# Reshaping a minibinder against a sensor histidine kinase

Our target comes from a sensor histidine kinase of an unclassified Phenylobacterium: GSGQKLLKLVNQVLEIARLEGRTMEFDADCEPLESALDDALTALKPELDARGVQVCVLGRGALPAVTADGRGLRSVLTHLLHNAIVFSPEGGRIEVSARTCDGQVDIRIRDEGEGVDPAELRRLMAPFEQGENALTRKAEGAGLGLPIADMTCAAMGGRLRLTSAPGDGLTAEVRLPAG

We start from this 94-residue minibinder: HNAEEYEKDYESNKKYRKRLIRKMKKAVLSMVRSMISEVKKKLASADDDDDDDDDDSSGGSSSSRRRLKKRLKALKLLKKILQAIFKILDRRLQ

Folding the sequences together gives this model.
Amino acid sequence: GSGQKLLKLVNQVLEIARLEGRTMEFDADCEPLESALDDALTALKPELDARGVQVCVLGRGALPAVTADGRGLRSVLTHLLHNAIVFSPEGGRIEVSARTCDGQVDIRIRDEGEGVDPAELRRLMAPFEQGENALTRKAEGAGLGLPIADMTCAAMGGRLRLTSAPGDGLTAEVRLPAG
Amino acid sequence: HNAEEYEKDYESNKKYRKRLIRKMKKAVLSMVRSMISEVKKKLASADDDDDDDDDDSSGGSSSSRRRLKKRLKALKLLKKILQAIFKILDRRLQ
Repeated sequence: GSGQKLLKLVNQVLEIARLEGRTMEFDADCEPLESALDDALTALKPELDARGVQVCVLGRGALPAVTADGRGLRSVLTHLLHNAIVFSPEGGRIEVSARTCDGQVDIRIRDEGEGVDPAELRRLMAPFEQGENALTRKAEGAGLGLPIADMTCAAMGGRLRLTSAPGDGLTAEVRLPAG
Repeated sequence: HNAEEYEKDYESNKKYRKRLIRKMKKAVLSMVRSMISEVKKKLASADDDDDDDDDDSSGGSSSSRRRLKKRLKALKLLKKILQAIFKILDRRLQ
């Protein structure tokens, strides 16, 4: 209800405050992607089970490591996977993969949802730009997770890119230095 | 990983974060103010037989009104806390 929406938004404010205040000490170290991904999937298990959404991780057992703050990496993955769950159809599939190229790891998360048009994609990344209250949006479930993931990636020396079109689902690509 | 591109993205990200935090403050406080208004409206439409008596052992007929008063007090406190948090954030962002 309204109390849960308010609590979620307050927690997201606090997360942004931690990023801006640098009260979290970022400790860029070799982070096994498989461990971070498993932690994020465990945290999201109730939502995955509730919607019957299946996550398919390509290359399990051979996923690369990244150079990143462990907590930041887990935050990015959790927010991106939560977004993928929100946009997935009931019983849908989310595909996760990672590829190392030129000292970088590209982590790709793709859902099989309806996708979004360019205007909606812009709103997801800038939820308050049009003066709209984020709490009244149709994609309310996504909240501020995508902007937080974007900011966290940037703070860790990485990049986030989103691609989508109606009928094509949404793909999130995170690029981070290799471990 | 491009050092020049990273610094550009970091500066653009800072401006973006400032705008996001400002608008988030507006949205959050507007929501809390709306919830406060809704509770006040419910209190105004209820029969106000009970003025200022704080009686924990009162019967069931006034428990709904007492619940609304406690909710109003909690929402006003939350509003103050959120205002303080945003004041700190505003200072850090300059």

The site is mostly helical. Target residues L6, L9, V10, V13, I16 and A17 form a nonpolar stripe leading to acidic E20, while M125, P127, F128, L144, P147 and M151 form a second patch. Every structure here is computed, so each effect on binding is a prediction, not a measurement. We compare each variant with the current lead, the best design so far.

## A27->Q + I88->W

Together, A27->Q + I88->W are predicted to improve binding. The starting design has no reliable placement on the target. Now Q27, in the binder's first helix, rests against target L9 and F128, while W88, in its second, covers target A17 and G21. Such small residues plausibly leave room for a broad ring, but we cannot credit either mutation alone. Both go forward.

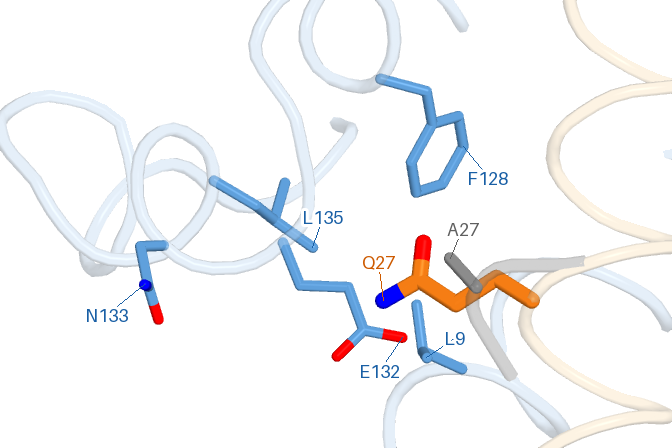
A27->Q with target L9, F128 and N133, showing the old side chain in gray, the new in orange and target residues in blue. Dashes in these pictures mark polar contacts in a single prediction; the discussion ignores those that don't recur across predictions.

## V32->K

V32->K is predicted to impair binding severely. The valine touches target L6, and with lysine the binder has no dependable pose. A charge is probably unwelcome beside that leucine, and we keep valine.

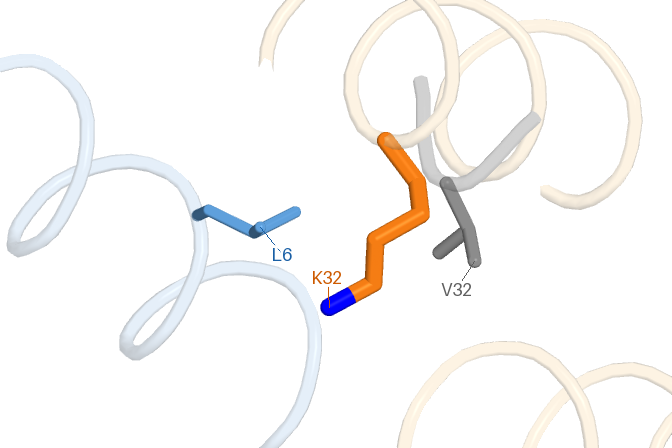
V32->K beside target L6.

## R19->A + K23->Q

With R19->A + K23->Q, predicted binding is about the same. Both original side chains form salt bridges to target E129, whereas their replacements lie against target F128. The binder shifts, gaining contacts with target P147 and Q12 and losing some near its own N-terminus. These changes may cancel out, and the current lead stays.

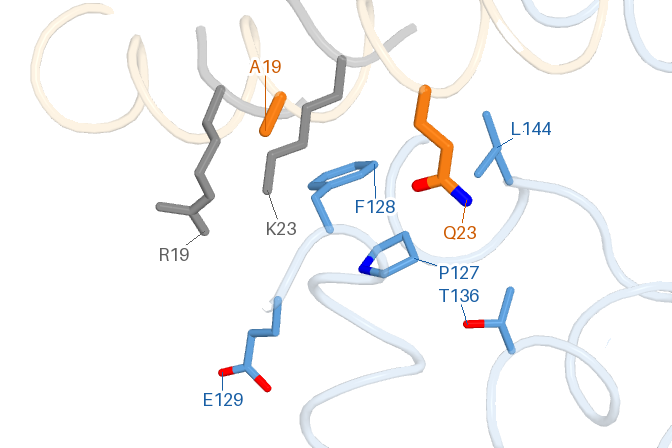
R19->A + K23->Q with target P127, F128 and E129.

## K23->Q

K23->Q alone also leaves predicted binding essentially unchanged. Glutamine gives up the bridge to target E129 but still touches F128, and in the shifted pose binder Q27 hydrogen-bonds to target N133. The charge looks dispensable, though we retain lysine.

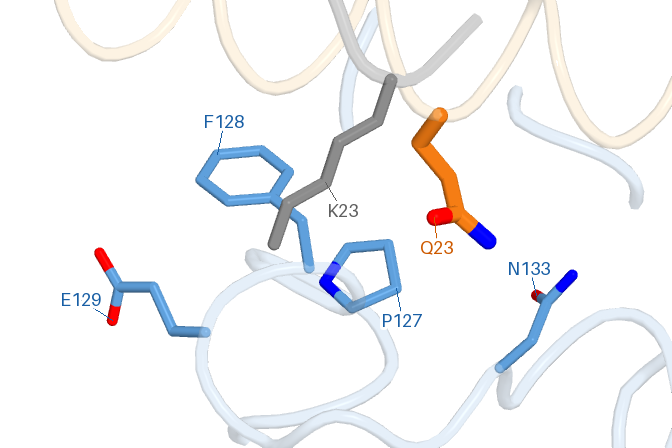
K23->Q near target F128, E129 and N133.

## R17->T + L89->A

The pair R17->T + L89->A is predicted to impair binding greatly. In the current lead, R17 forms a salt bridge with target E20 and leans on M151, while binder L89 meets target A17 and E20. Shortening both leaves no convincing complex, perhaps because each helix loses support around that glutamate. We cannot divide the blame, and neither mutation is kept.

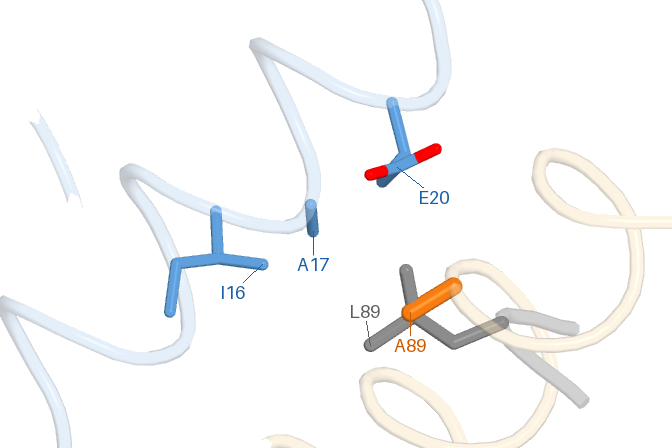
L89->A, laid onto the earlier design's pose, with target I16, A17 and E20.

## R19->A

By itself, R19->A makes little difference to predicted binding. The salt bridge to target E129 disappears, and alanine finds no consistent partner. Binder M24 picks up target Q12, while binder E4 and Y6 lose backbone hydrogen bonds. Again, pairing with E129 seems to count for little. The current lead stands.

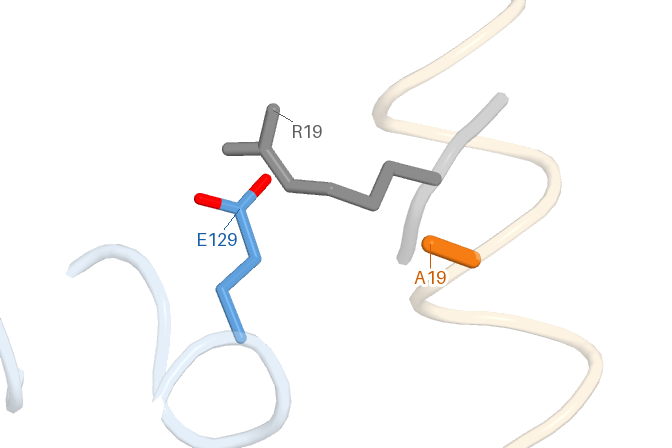
R19->A beside target E129.

## E4->P

For E4->P, the prediction is no appreciable change. Like glutamate, proline touches target P118 and makes a backbone hydrogen bond with S164, and it also reaches target A165. A bond through the backbone may explain why such different side chains are tolerated. We stay with glutamate.

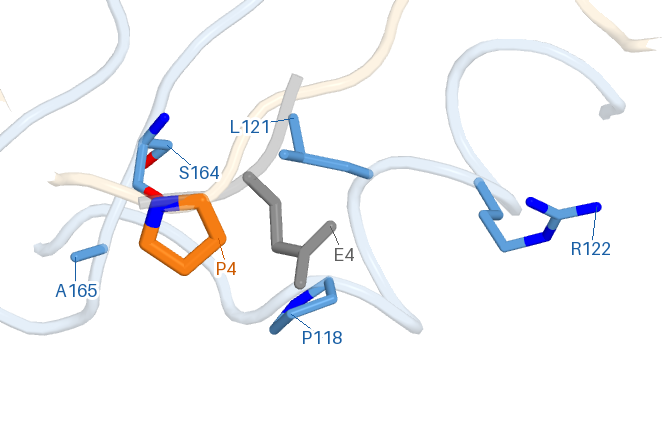
E4->P with target P118, S164 and A165.

## Y16->V

Y16->V is predicted to impair binding. The tyrosine lies against target M125 and hydrogen-bonds to its backbone. Valine has neither the reach nor the hydroxyl, which probably explains why the variant cannot be placed with confidence. Tyrosine remains.

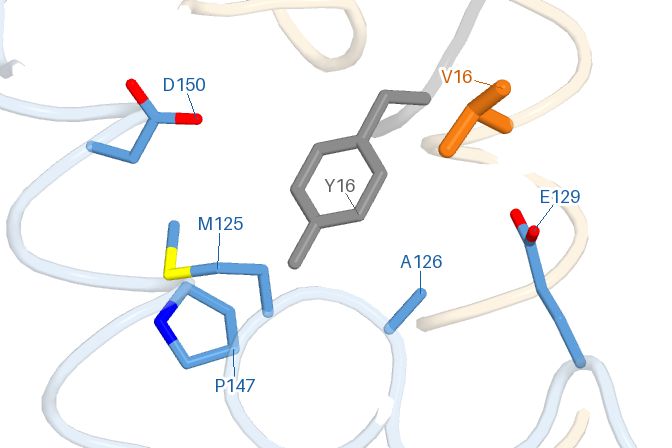
Y16->V near target M125, A126 and P147.

## R17->W

R17->W is predicted to impair binding sharply. Arginine's salt bridge to target E20 and its contact with M151 give way to an uncertain pose. This time position 17 changes alone, so we can infer that it suits a flexible, positive side chain better than a bulky neutral ring. We keep arginine.

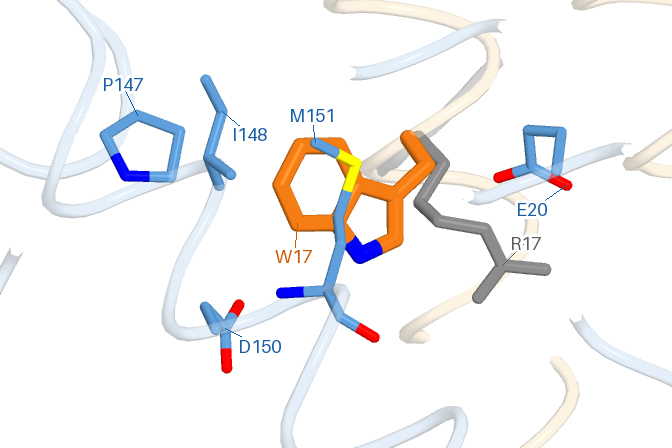
R17->W, laid onto the earlier design's pose, with target E20, P147 and M151.

## L78->E

We next try L78->E, which is predicted to impair binding. Leucine sits against target L6, and with glutamate no clear binding arrangement emerges. As at binder position 32, the likely problem is charge beside the nonpolar stripe. The variant is dropped.

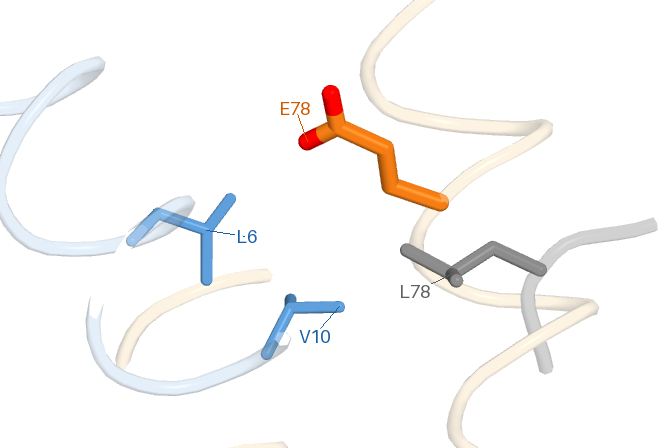
L78->E with target L6 and V10.

## L20->V

L20->V is predicted to improve binding. Leucine touches target P127, F128 and M151, whereas valine sits against P127 and P147. Around it, binder Y16 gains target P147, binder K23 gains target P127, and binder M24 gains target Q12, although binder Q27 leaves target F128. A shorter nonpolar side chain may let the helix settle more snugly. This becomes the current lead.

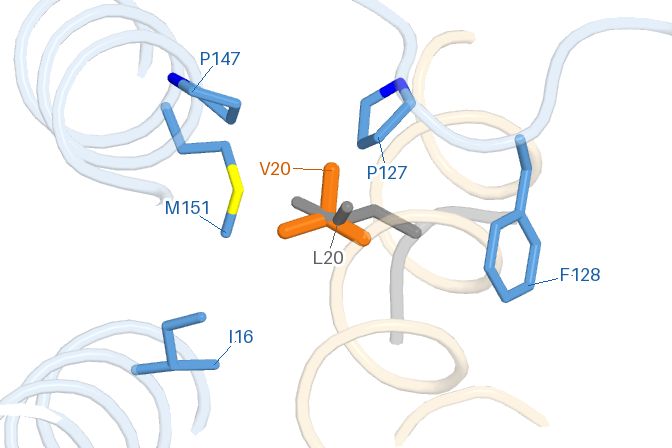
L20->V among target P127, F128, P147 and M151.

## R19->E + L78->H

Combining R19->E + L78->H is predicted to impair binding markedly. In the current lead, R19 rests on target F128 and L78 on target L6; neither replacement holds a lasting contact. The pose moves, and binder Y16 loses target M125, A126 and P147. Losing the leucine could be costly, as L78->E suggests, but the new glutamate may contribute too. We take neither.

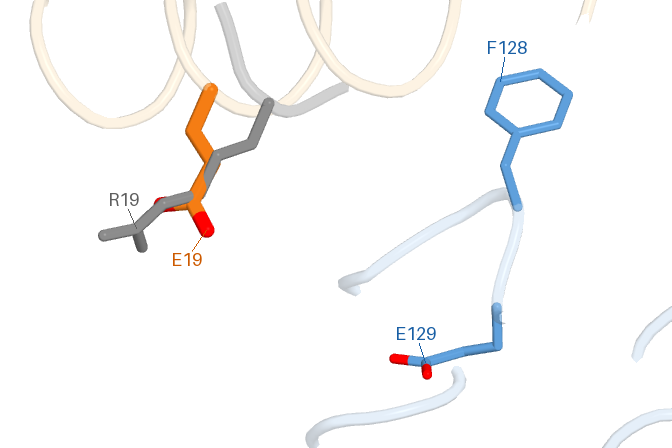
R19->E near target F128 and E129.

## V20->A

V20->A is predicted to impair binding drastically. Without valine against target P127 and P147, the binder finds no well-defined position. So smaller is not simply better: leucine may be somewhat too large for this space, and alanine too small to fill it. Valine stays.

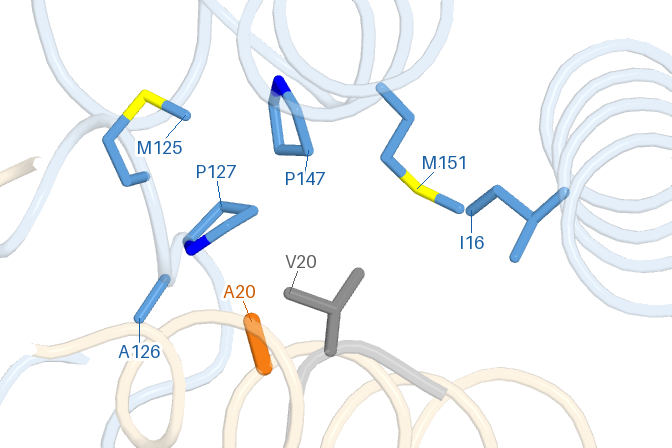
V20->A with target P127, P147 and M151.

## R19->A

We return to R19->A, and this time it is predicted to improve binding. Alanine preserves arginine's contact with target F128. Binder H1, Y10 and Y16 gain target T67, E20 and M151 respectively, while binder V32 leaves target L6. The only sequence difference from the earlier, neutral attempt is valine at position 20, so the benefit appears to depend on that neighbor. We carry alanine forward.

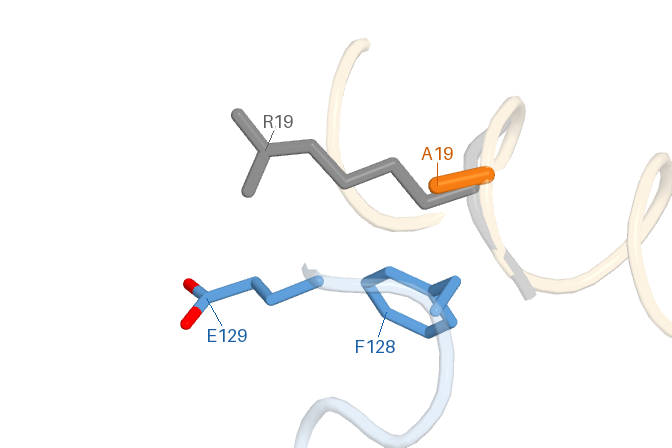
R19->A with target F128 and E129.

## A19->W + L82->I

A19->W + L82->I is predicted to impair binding heavily. Beforehand, A19 touches target F128 and L82 only grazes target V13; afterward, there is no trustworthy pose. Tryptophan might crowd the target loop, or isoleucine's branching might disturb the binder's second helix. This variant cannot tell us which, and we set it aside.

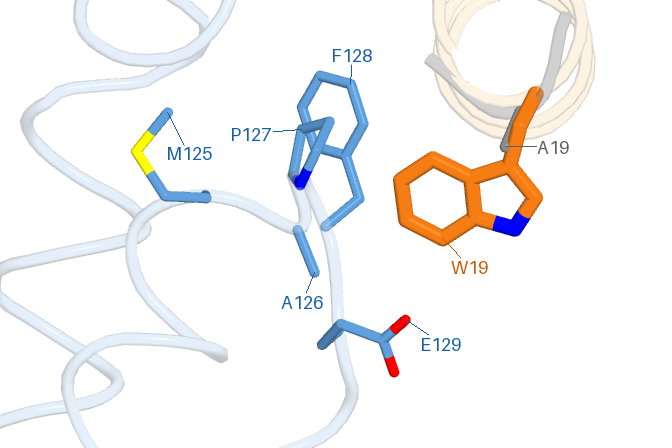
A19->W near target P127, F128 and E129.

## M24->L

The mutation M24->L is predicted to improve binding. Leucine keeps methionine's contacts with target Q12, V13 and L144, but not I16. Binder Q27 gains target L9, and binder I85 gains target V13. Target R22 loses a salt bridge with binder E11, but also a potentially repulsive encounter with binder R92. The less flexible leucine may seat the helices better, though the contacts give no single explanation. It joins the current lead.

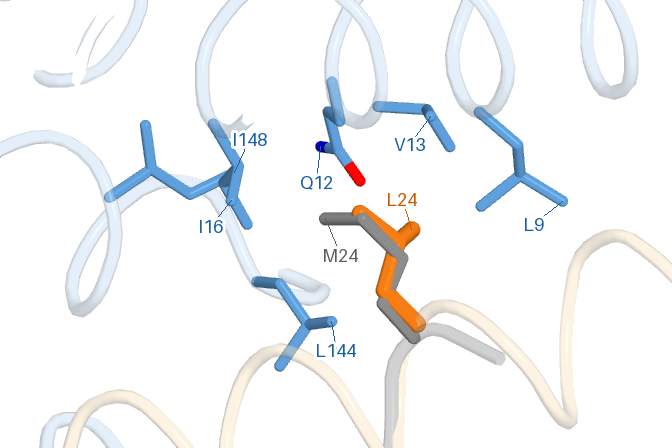
M24->L among target Q12, V13, I16 and L144.

## N13->S + V28->T

Predicted binding holds roughly steady with N13->S + V28->T. Binder position 13 has no regular target partner in either form. Threonine, similar in shape to valine, keeps target L9 and adds V13. The pose shifts, bringing binder M35 to target S2 and binder L82 to target V10, without evident benefit. Neither mutation is adopted.

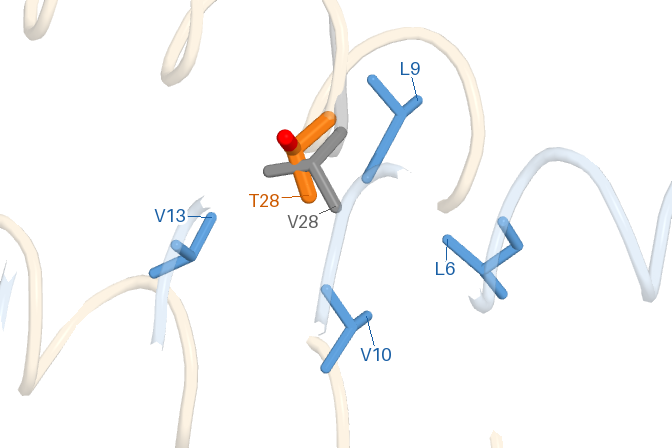
V28->T with target L6, L9, V10 and V13.

## What this target wants

The best design carries A27->Q + I88->W + L20->V + R19->A + M24->L. It has a confidently modeled interface and is predicted to bind far better than the start.

Here is its sequence: HNAEEYEKDYESNKKYRKAVIRKLKKQVLSMVRSMISEVKKKLASADDDDDDDDDDSSGGSSSSRRRLKKRLKALKLLKKILQAIFKWLDRRLQ

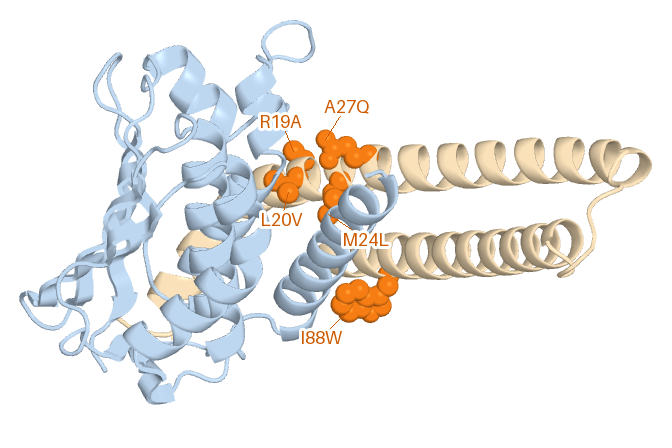
The final complex, with the target pale blue, the binder pale orange and side chains that differ from the start as orange spheres.

The predictions favor nonpolar cover along the target's stripe from L6 to I16, supplied by binder I21, L24, V28, M31 and M35 on the first helix and L78, L82, I85, F86 and L89 on the second. Binder Q27 and W88, tested only together, meet that stripe at target L9 and A17.

Toward the second patch, they favor a binder tyrosine at 16 to reach the backbone of target M125, and an arginine at 17 to span target M151 and E20. Size matters nearby: valine is preferred at binder position 20, alanine at 19 once that valine is present, and leucine over methionine at 24. Salt bridges to target E129 appear optional.

Finally, the predictions argue against lysine at binder position 32 or glutamate at 78, beside target L6, against tryptophan at binder position 17, and against shrinking 16 to valine or 20 to alanine.